# Fitting a minibinder to a helical face of a Kyrpidia F-box domain-containing protein

The chemical problem at this site is to cover a greasy surface while accommodating the charges around it. The target, an F-box domain-containing protein from Kyrpidia, presents helices bearing small aliphatic and large aromatic side chains, bordered by acidic and basic ones. The binder is a helical protein of 63 residues.

Target sequence: MEPLPQHPHVEHVVFTRVLDHLTASEYALAVLCSVSRQMKVFAVTKDLPGFEEFHREMYERSYHRITAKGSVRRILAGDHHATVVAIAVHSMHKSAEHDRLAEEAIHRMAAAEVKEDARRWITSVRAWHERTTTELQVAMTRTRESVGEAFWTSALQLDD

Starting binder: MDYEDVKKMVENNKNLSEEKKEKIIKDLKKFHKKALEAAKKGDIKKVLKSLSDINFVLSELLD

The two are predicted to dock like this:
């Protein structure tokens, strides 16, 4: 696989912005994960299966976001291969699937105040996902111009 | 830890005063601590509130 041509100023700036959005958007999730044990006990004790599923989907989301962050870090370290960029794109897509499943779990929450706070939080998570995706799309456009459309399109469609 | 990643991101931001950087980091630590304390008490509402406060602080940073 060939390394991507570099556009040192533009590509670095855009990928740094992507990394910042990923870093910021994942901090609240990292806090949620750090209390995972207490949340599991609470979900069982309070018989809140909608919350347990919501927590599980947010936890599973983190694996895909860790992968996306790692790919962007590799790009910033000089590994600009199109496959590395494609991994970031696919990981973002997979994480969005878990965001949707978490929203479905919110509908099963019984406590109105918990449901509203969860909905408010997932709304902000989705807004950041859209902003991060926008920044990544700019980066993808610059990369695609460098490596040719056919190769790039094939790499992006491996896992939809 | 993800806290160190966020701390570096804030510290490296060229558009923020040192005063604002300190306030953001202090607020993030405060809301993280509130989430931990709420989780120990089983207060899911306060956990989610604290997570939303974290997201709000960070979303203003990335404007």
């Amino acid at each position: 696989m060939e390394p991507l041509p570099q556009h040192p100023h533009v590509e670095h700036v855009v990928f740094t912005r992507v990394l910042d959005h990923l870093t910021a958007s994942e901090y609240a999730l990292a806090v949620l994960c750090s209390v995972s044990r207490q949340m599991k006990v609470f979900a069982v004790t309070k018989d809140l299966p909608g919350f347990e599923e919501f927590h599980r989907e947010m936890y599973e989301r983190s694996y895909h976001r860790i992968t996306a962050k790692g790919s962007v870090r590799r790009i910033l370290a000089g590994d600009h291969h199109a496959t590395v960029v494609a991994i970031a794109v696919h990981s973002m897509h997979k994480s969005a699937e878990h965001d949707r499943l978490a929203e479905e779990a919110i509908h099963r929450m019984a406590a109105a105040e918990v449901k509203e706070d969860a909905r408010r939080w997932i709304t902000s998570v989705r807004a950041w996902h859209e902003r991060t995706t926008t920044e990544l799309q700019v980066a993808m456009t610059r990369t695609r111009e460098s490596v040719g459309e056919a190769f790039w399109t094939s790499a992006l469609q491996l896992d939809d | 830890m993800d806290y160190e990643d966020v701390k570096k991101m804030v510290e490296n931001n060229k558009n923020l005063s040192e005063e604002k950087k300190e306030k953001i980091i202090k607020d993030l630590k405060k809301f993280h601590k509130k989430a931990l304390e709420a989780a120990k008490k089983g207060d899911i509402k306060k956990v989610l509130k604290s997570l939303s406060d974290i997201n709000f602080v960070l979303s203003e940073l990335l404007d």

All structures and outcomes here are model predictions, and none is an experimental result. Each mutant is built on, and compared with, the best design so far, called the template.

## The second helix

The status of leucine 28 to methionine with alanine 35 to aspartate is a predicted affinity far below the template's. Binder Leu28 originally rests on target Tyr27, and binder Ala35 grazes target Val31 and Val35. The mutant cannot be placed with confidence, so its contacts are unknown. A carboxylate beside two valines could be costly to strip of water, but the methionine may also contribute.

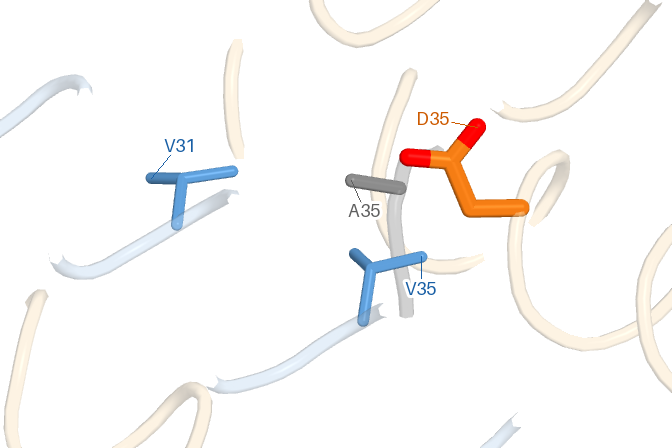
Alanine 35 to aspartate near target Val31 and Val35, with the old side chain gray, the new one orange and target residues blue. Only one of the repeated predictions is pictured each time, with dashes for its possible hydrogen bonds; the text counts only contacts that most of the models share.

## The third helix and tail

Owing to serine 59 to glutamine and leucine 62 to alanine, the modelled complex weakens. Binder Gln59 lies against target Trp128, as the serine did. Binder Leu62 covers target Asp20, His21 and Ala24 and makes a backbone hydrogen bond to Arg131; alanine trades all this for contact with Trp128. The shortened side chain is the likelier cause, though it is not tested alone.

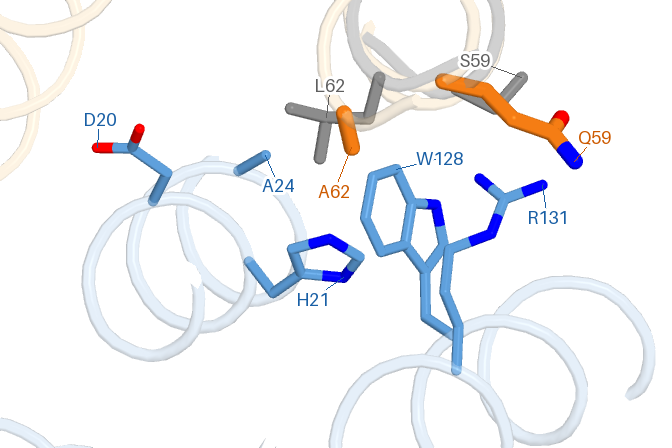
Leucine 62 to alanine and serine 59 to glutamine, with target Asp20, His21, Ala24, Trp128 and Arg131.

There is reason to expect that leucine 51 to isoleucine makes binding weaker. Binder Leu51 nests among target Ala28, Val31, Leu32 and Trp121. With isoleucine the binder shifts: the new side chain meets target Trp128, and binder Leu48 leaves target Asp117 and Ala118. The isomers are equally large, so this pocket appears to select by shape, disfavoring a branch next to the backbone.

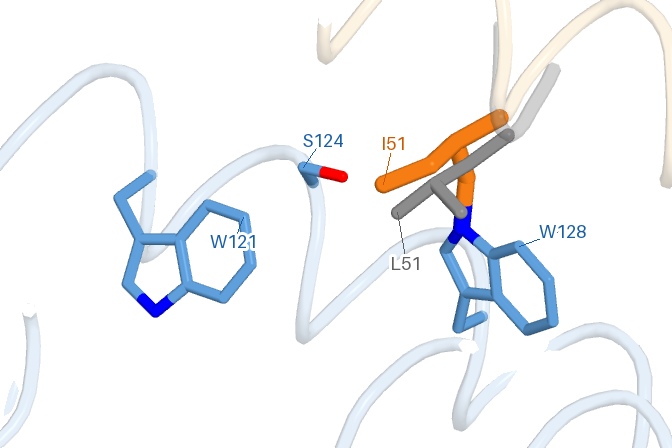
Leucine 51 to isoleucine, with the old binder laid onto the new pose beside target Trp121, Ser124 and Trp128.

Introducing isoleucine 44 to leucine and leucine 58 to methionine leaves predicted affinity about the same. Binder Leu44 retains target Met39, Phe51 and Val114 but loses Phe42, while binder Met58 retains target Ala24 and Trp128 but loses Tyr27. Both remain hydrophobic, which may be enough here. The template stays.

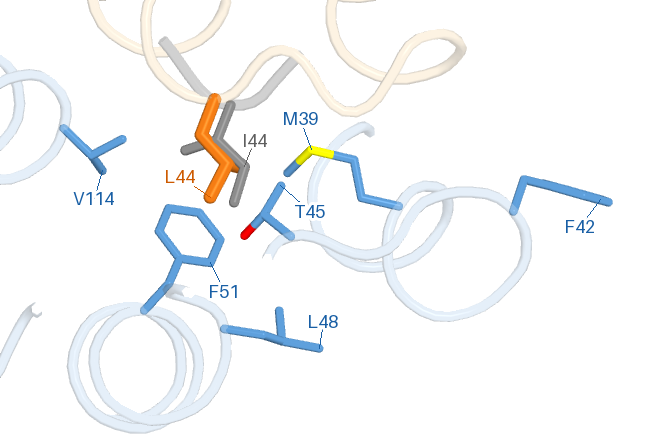
Isoleucine 44 to leucine among target Met39, Phe42, Phe51 and Val114.

## The first two helices and the chain ends

Aspartate 2 to arginine with leucine 36 to tryptophan renders the binder less sticky in the model. Binder Asp2 pairs with target Lys69, whereas arginine only brushes Tyr27, and binder Asp5 also loses its salt bridges to target Lys69 and Arg73. Binder Trp36 adds target Gln38 to the leucine's contact with Val35. Reversing a charge beside this basic patch plausibly outweighs that gain.

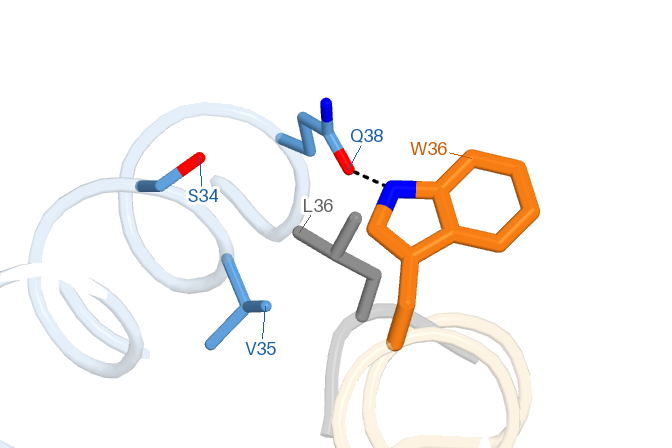
Leucine 36 to tryptophan beside target Ser34, Val35 and Gln38.

My guess, from the prediction, is that leucine 28 to isoleucine with aspartate 63 to serine strengthens binding. Binder Ile28 stays on target Tyr27, and binder His32 now packs against that ring too. Binder Ser63 gives up the aspartate's salt bridge to target Arg131; an exposed ion pair at a chain end is often worth little. Snugger packing around the tyrosine may explain the gain, although neither mutation is isolated. Both enter the template.

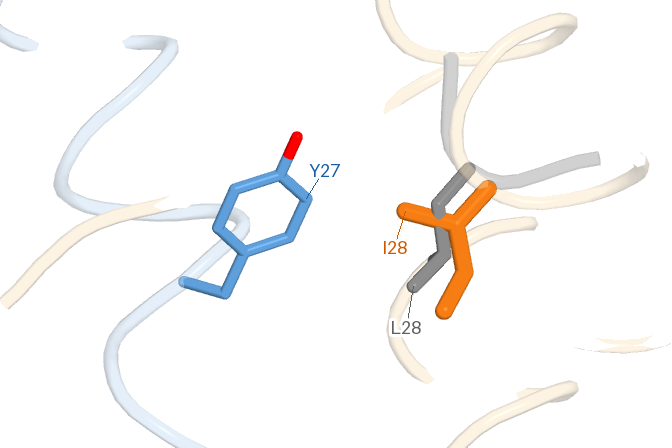
Leucine 28 to isoleucine against target Tyr27.

## The connecting loop and third helix

The status of glycine 42 to arginine is diminished predicted affinity. Binder Gly42, in the loop before the third helix, makes a backbone hydrogen bond to target Lys46. Arginine instead leans on target Phe42, and the salt bridge from binder Lys45 to target Asp117 disappears. Glycine permits backbone angles that other residues find difficult, and this turn may need them.

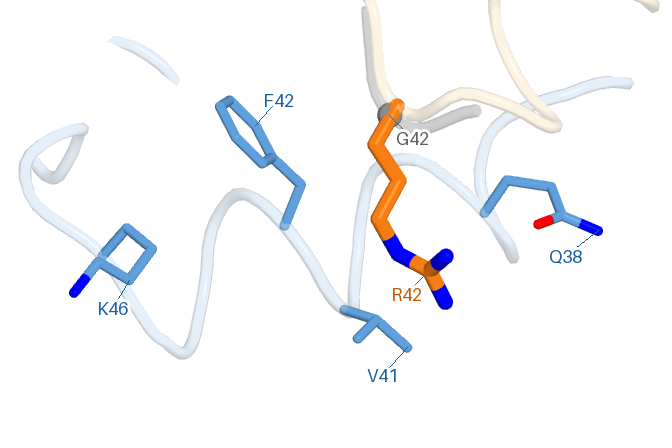
Glycine 42 to arginine near target Gln38, Val41, Phe42 and Lys46.

Owing to isoleucine 54 to threonine and asparagine 55 to alanine, the computed complex weakens greatly. Binder Ile54 spans target Tyr27 and Ala28, but threonine reaches only the tyrosine. Binder Asn55 touches target Trp121 and Trp128, but alanine keeps only Trp128. Shrinking both neighbors probably leaves the middle of the interface underfilled.

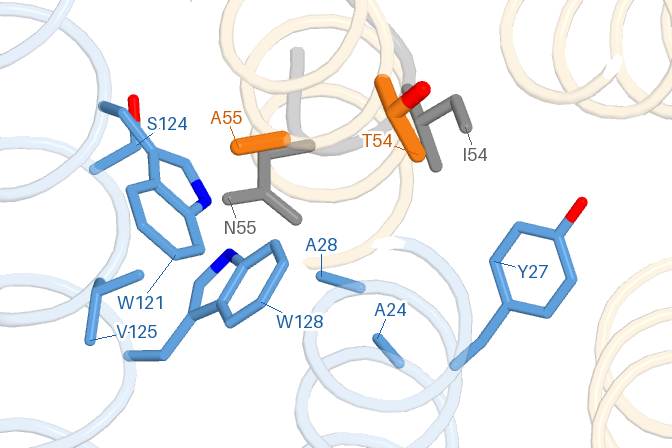
Asparagine 55 to alanine and isoleucine 54 to threonine, with target Tyr27, Ala28, Trp121 and Trp128.

There is reason to expect that lysine 49 to arginine makes binding stronger. Binder Lys49 scarcely reaches target Asp117, whereas arginine forms a salt bridge with it, taking over from binder Lys45. The charge is unchanged, so the advantage presumably lies in the guanidinium group's reach and its good geometric match to a carboxylate. Arg49 joins the template.

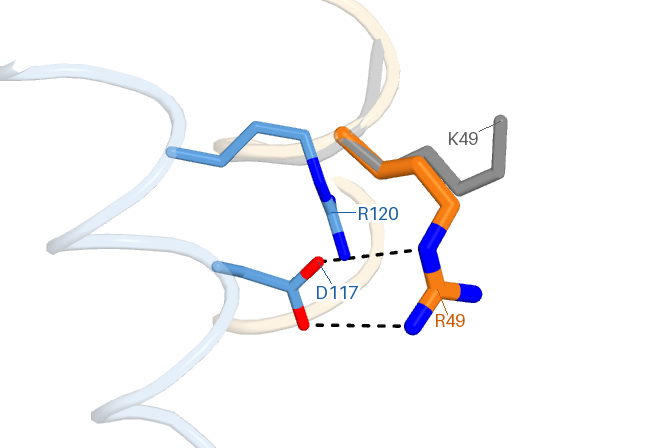
Lysine 49 to arginine beside target Asp117 and Arg120.

## The hydrophobic center and its rim

Introducing leucine 51 to phenylalanine and leucine 58 to tyrosine sharply lowers predicted affinity. Binder Leu51 occupies its pocket beside target Trp121, and binder Leu58 lies over target Ala24 and Tyr27. The model finds no reliable placement for the mutant. Rigid rings may be too bulky for surfaces that suit leucine, though either mutation could be responsible.

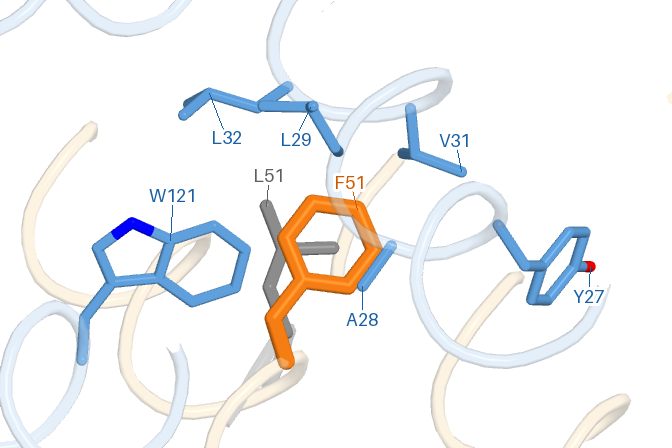
Leucine 51 to phenylalanine, with the mutant laid onto the template's pose near target Ala28, Val31, Leu32 and Trp121.

Leucine 36 to valine renders the binder no more or less sticky in the model. In this template, binder Leu36 only skims target Val31, Ser34 and Val35, and valine still skims Val35. There seems to be little buried surface to lose, and leucine stays.

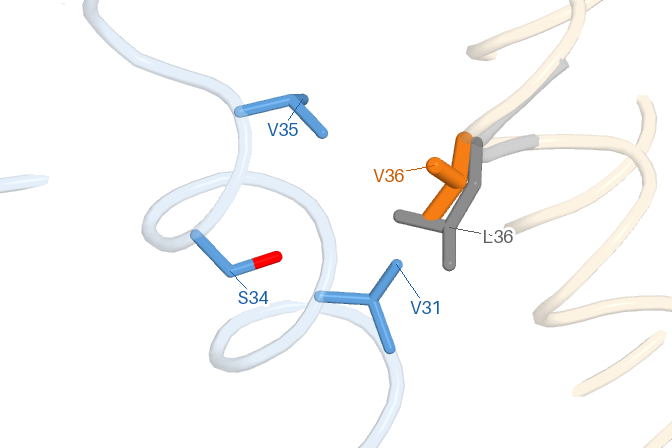
Leucine 36 to valine near target Val31, Ser34 and Val35.

My guess, following the model, is that methionine 9 to leucine with asparagine 55 to histidine strengthens binding. Binder Leu9 adds target Thr23 to the methionine's contacts with Asp20 and Ala24. Binder Asn55 by now packs only on target Trp128, whereas histidine also fits against Ala28, Trp121, Ser124 and Val125. It hydrogen bonds to target Ser124 and the backbone of Ser25, and makes a backbone hydrogen bond with Trp128.

An imidazole can fill space while satisfying polar partners, which makes His55 the likelier contributor, though it is not isolated. Both mutations are carried forward.

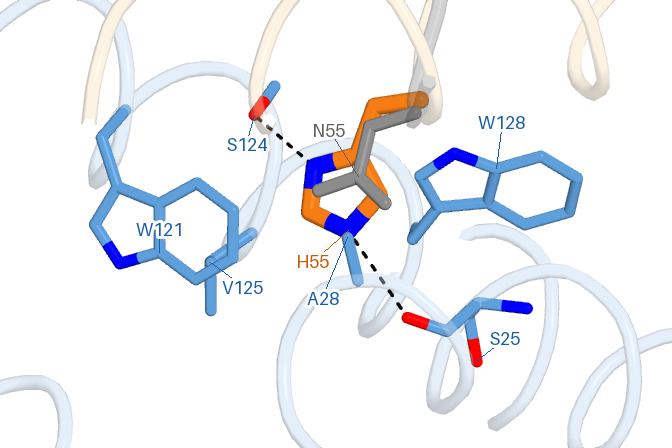
Asparagine 55 to histidine among target Ser25, Ala28, Trp121, Ser124, Val125 and Trp128.

## The start of the third helix and its surroundings

The status of aspartate 5 to glutamate with leucine 48 to phenylalanine is a large drop in predicted affinity. Binder Glu5 preserves the salt bridges to target Lys69 and Arg73, although binder Asp2 loses Lys69. Binder Leu48 sits against target Phe54, Asp117, Ala118 and Trp121, and phenylalanine extends further to Met39 and Val114. Meanwhile, binder Ile44 loses target Phe51, and binder His55 loses its backbone hydrogen bond to target Trp128.

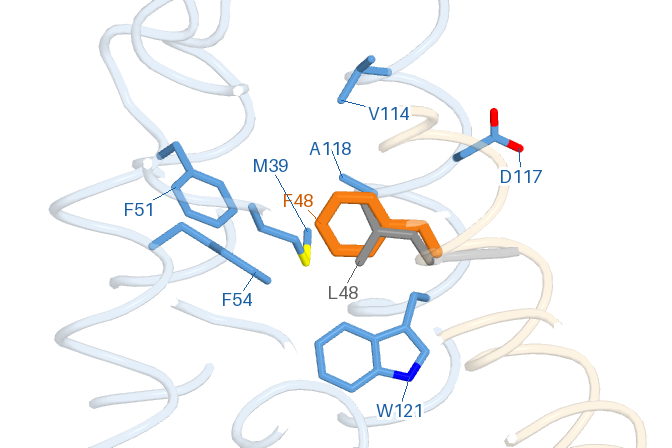
Leucine 48 to phenylalanine among target Met39, Phe51, Phe54, Val114, Asp117, Ala118 and Trp121.

Owing to leucine 48 to phenylalanine alone, the modelled complex weakens greatly, so the glutamate is not needed to explain the previous loss. The ring makes the same extra contacts, and binder Ile44 and His55 suffer the same losses. It probably overfills its space and pushes neighbors out of position: touching more residues need not mean fitting better.

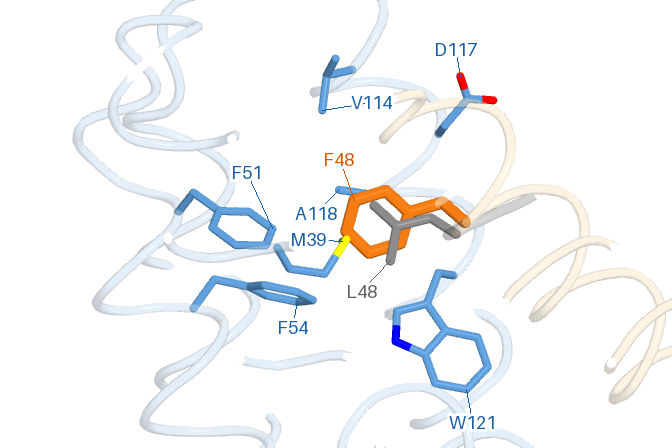
Leucine 48 to phenylalanine alone, with target Met39, Phe54, Val114 and Trp121.

There is reason to expect that leucine 48 to phenylalanine with leucine 61 to valine makes binding weaker, though less severely. Binder Phe48 sits as before, and binder Ile44 again parts from target Phe51. Neither leucine nor valine at binder position 61 holds a steady target contact, so direct contacts there do not explain the milder loss.

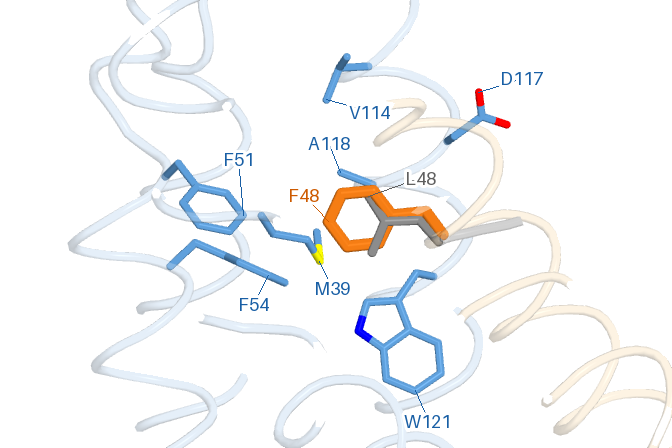
Leucine 48 to phenylalanine near target Phe51, Phe54, Ala118 and Trp121.

Introducing glycine 42 to phenylalanine and leucine 62 to alanine greatly lowers predicted affinity. Binder Gly42 is now only lightly in touch with target Phe42 and Lys46, and the new ring settles against target Phe42. Binder Ala62 keeps target His21 and Trp128 but loses Asp20 and the backbone hydrogen bond to Arg131. A strained turn and a less covered tail site could both contribute, consistent with the earlier mutants at these positions.

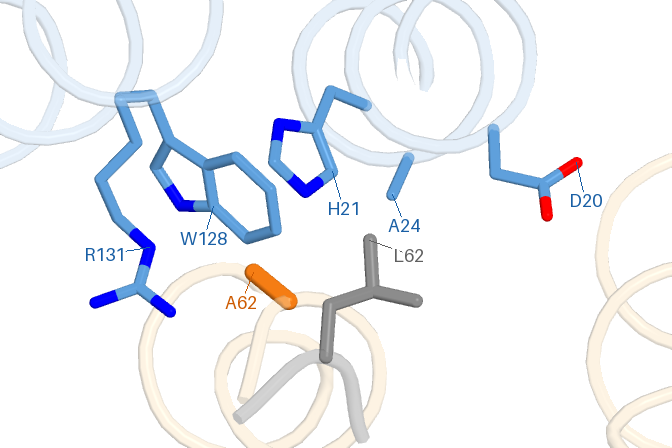
Leucine 62 to alanine, with target Asp20, His21, Ala24, Trp128 and Arg131.

Lysine 40 to methionine with isoleucine 44 to leucine renders the binder less sticky in the model. Binder Met40, like the lysine, stays on the fringe near target Phe42, and binder Leu44 keeps the isoleucine's contacts with target Met39 and Phe51. Farther away, binder Ser59 loses target Trp128. These small changes offer no clear explanation, and Leu44 was tolerated earlier in a different background.

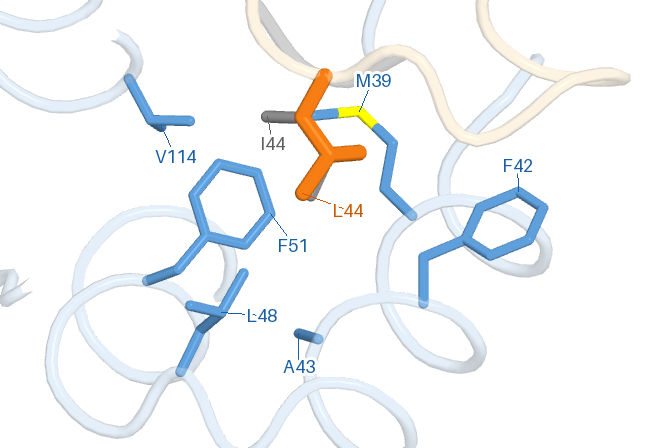
Isoleucine 44 to leucine near target Met39, Phe42, Phe51 and Val114.

## What the target asks of a binder

The best design carries methionine 9 to leucine, leucine 28 to isoleucine, lysine 49 to arginine, asparagine 55 to histidine and aspartate 63 to serine. It is predicted to bind far better than the starting design, with a confidently modelled interface.

Final binder: MDYEDVKKLVENNKNLSEEKKEKIIKDIKKFHKKALEAAKKGDIKKVLRSLSDIHFVLSELLS

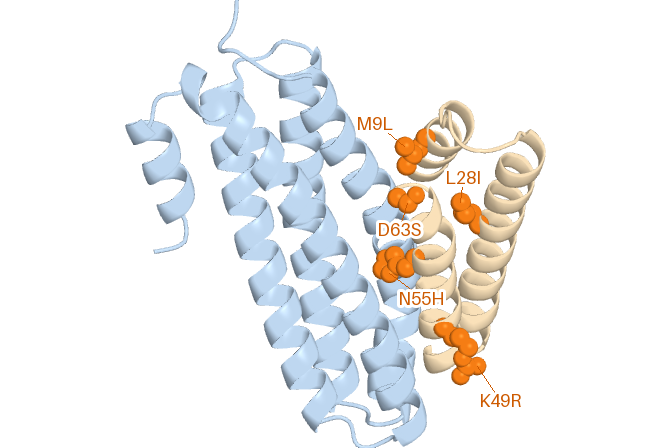
The whole final complex, with the target pale blue, the binder pale orange and side chains that differ from the start as orange spheres.

The predictions favor a closely fitted aliphatic center, with binder Leu48 and Leu51 against target Trp121 and its neighbors, flanked by hydrophobic side chains at binder positions 44, 54 and 58. They favor arginine at binder position 49, facing target Asp117. On evidence from paired mutations, they also favor binder His55 between target Trp121 and Trp128, Ile28 on target Tyr27, Leu9 and Leu62 near target Asp20, and acidic residues at binder positions 2 and 5 facing target Lys69 and Arg73.

The clearest things to avoid, according to the model, are phenylalanine at binder position 48, isoleucine at 51 and a bulky replacement for Gly42. Paired mutants also caution against aromatic rings at 51 and 58, shrinking 54 and 55 together, and a charge at 35 beside the target's valines.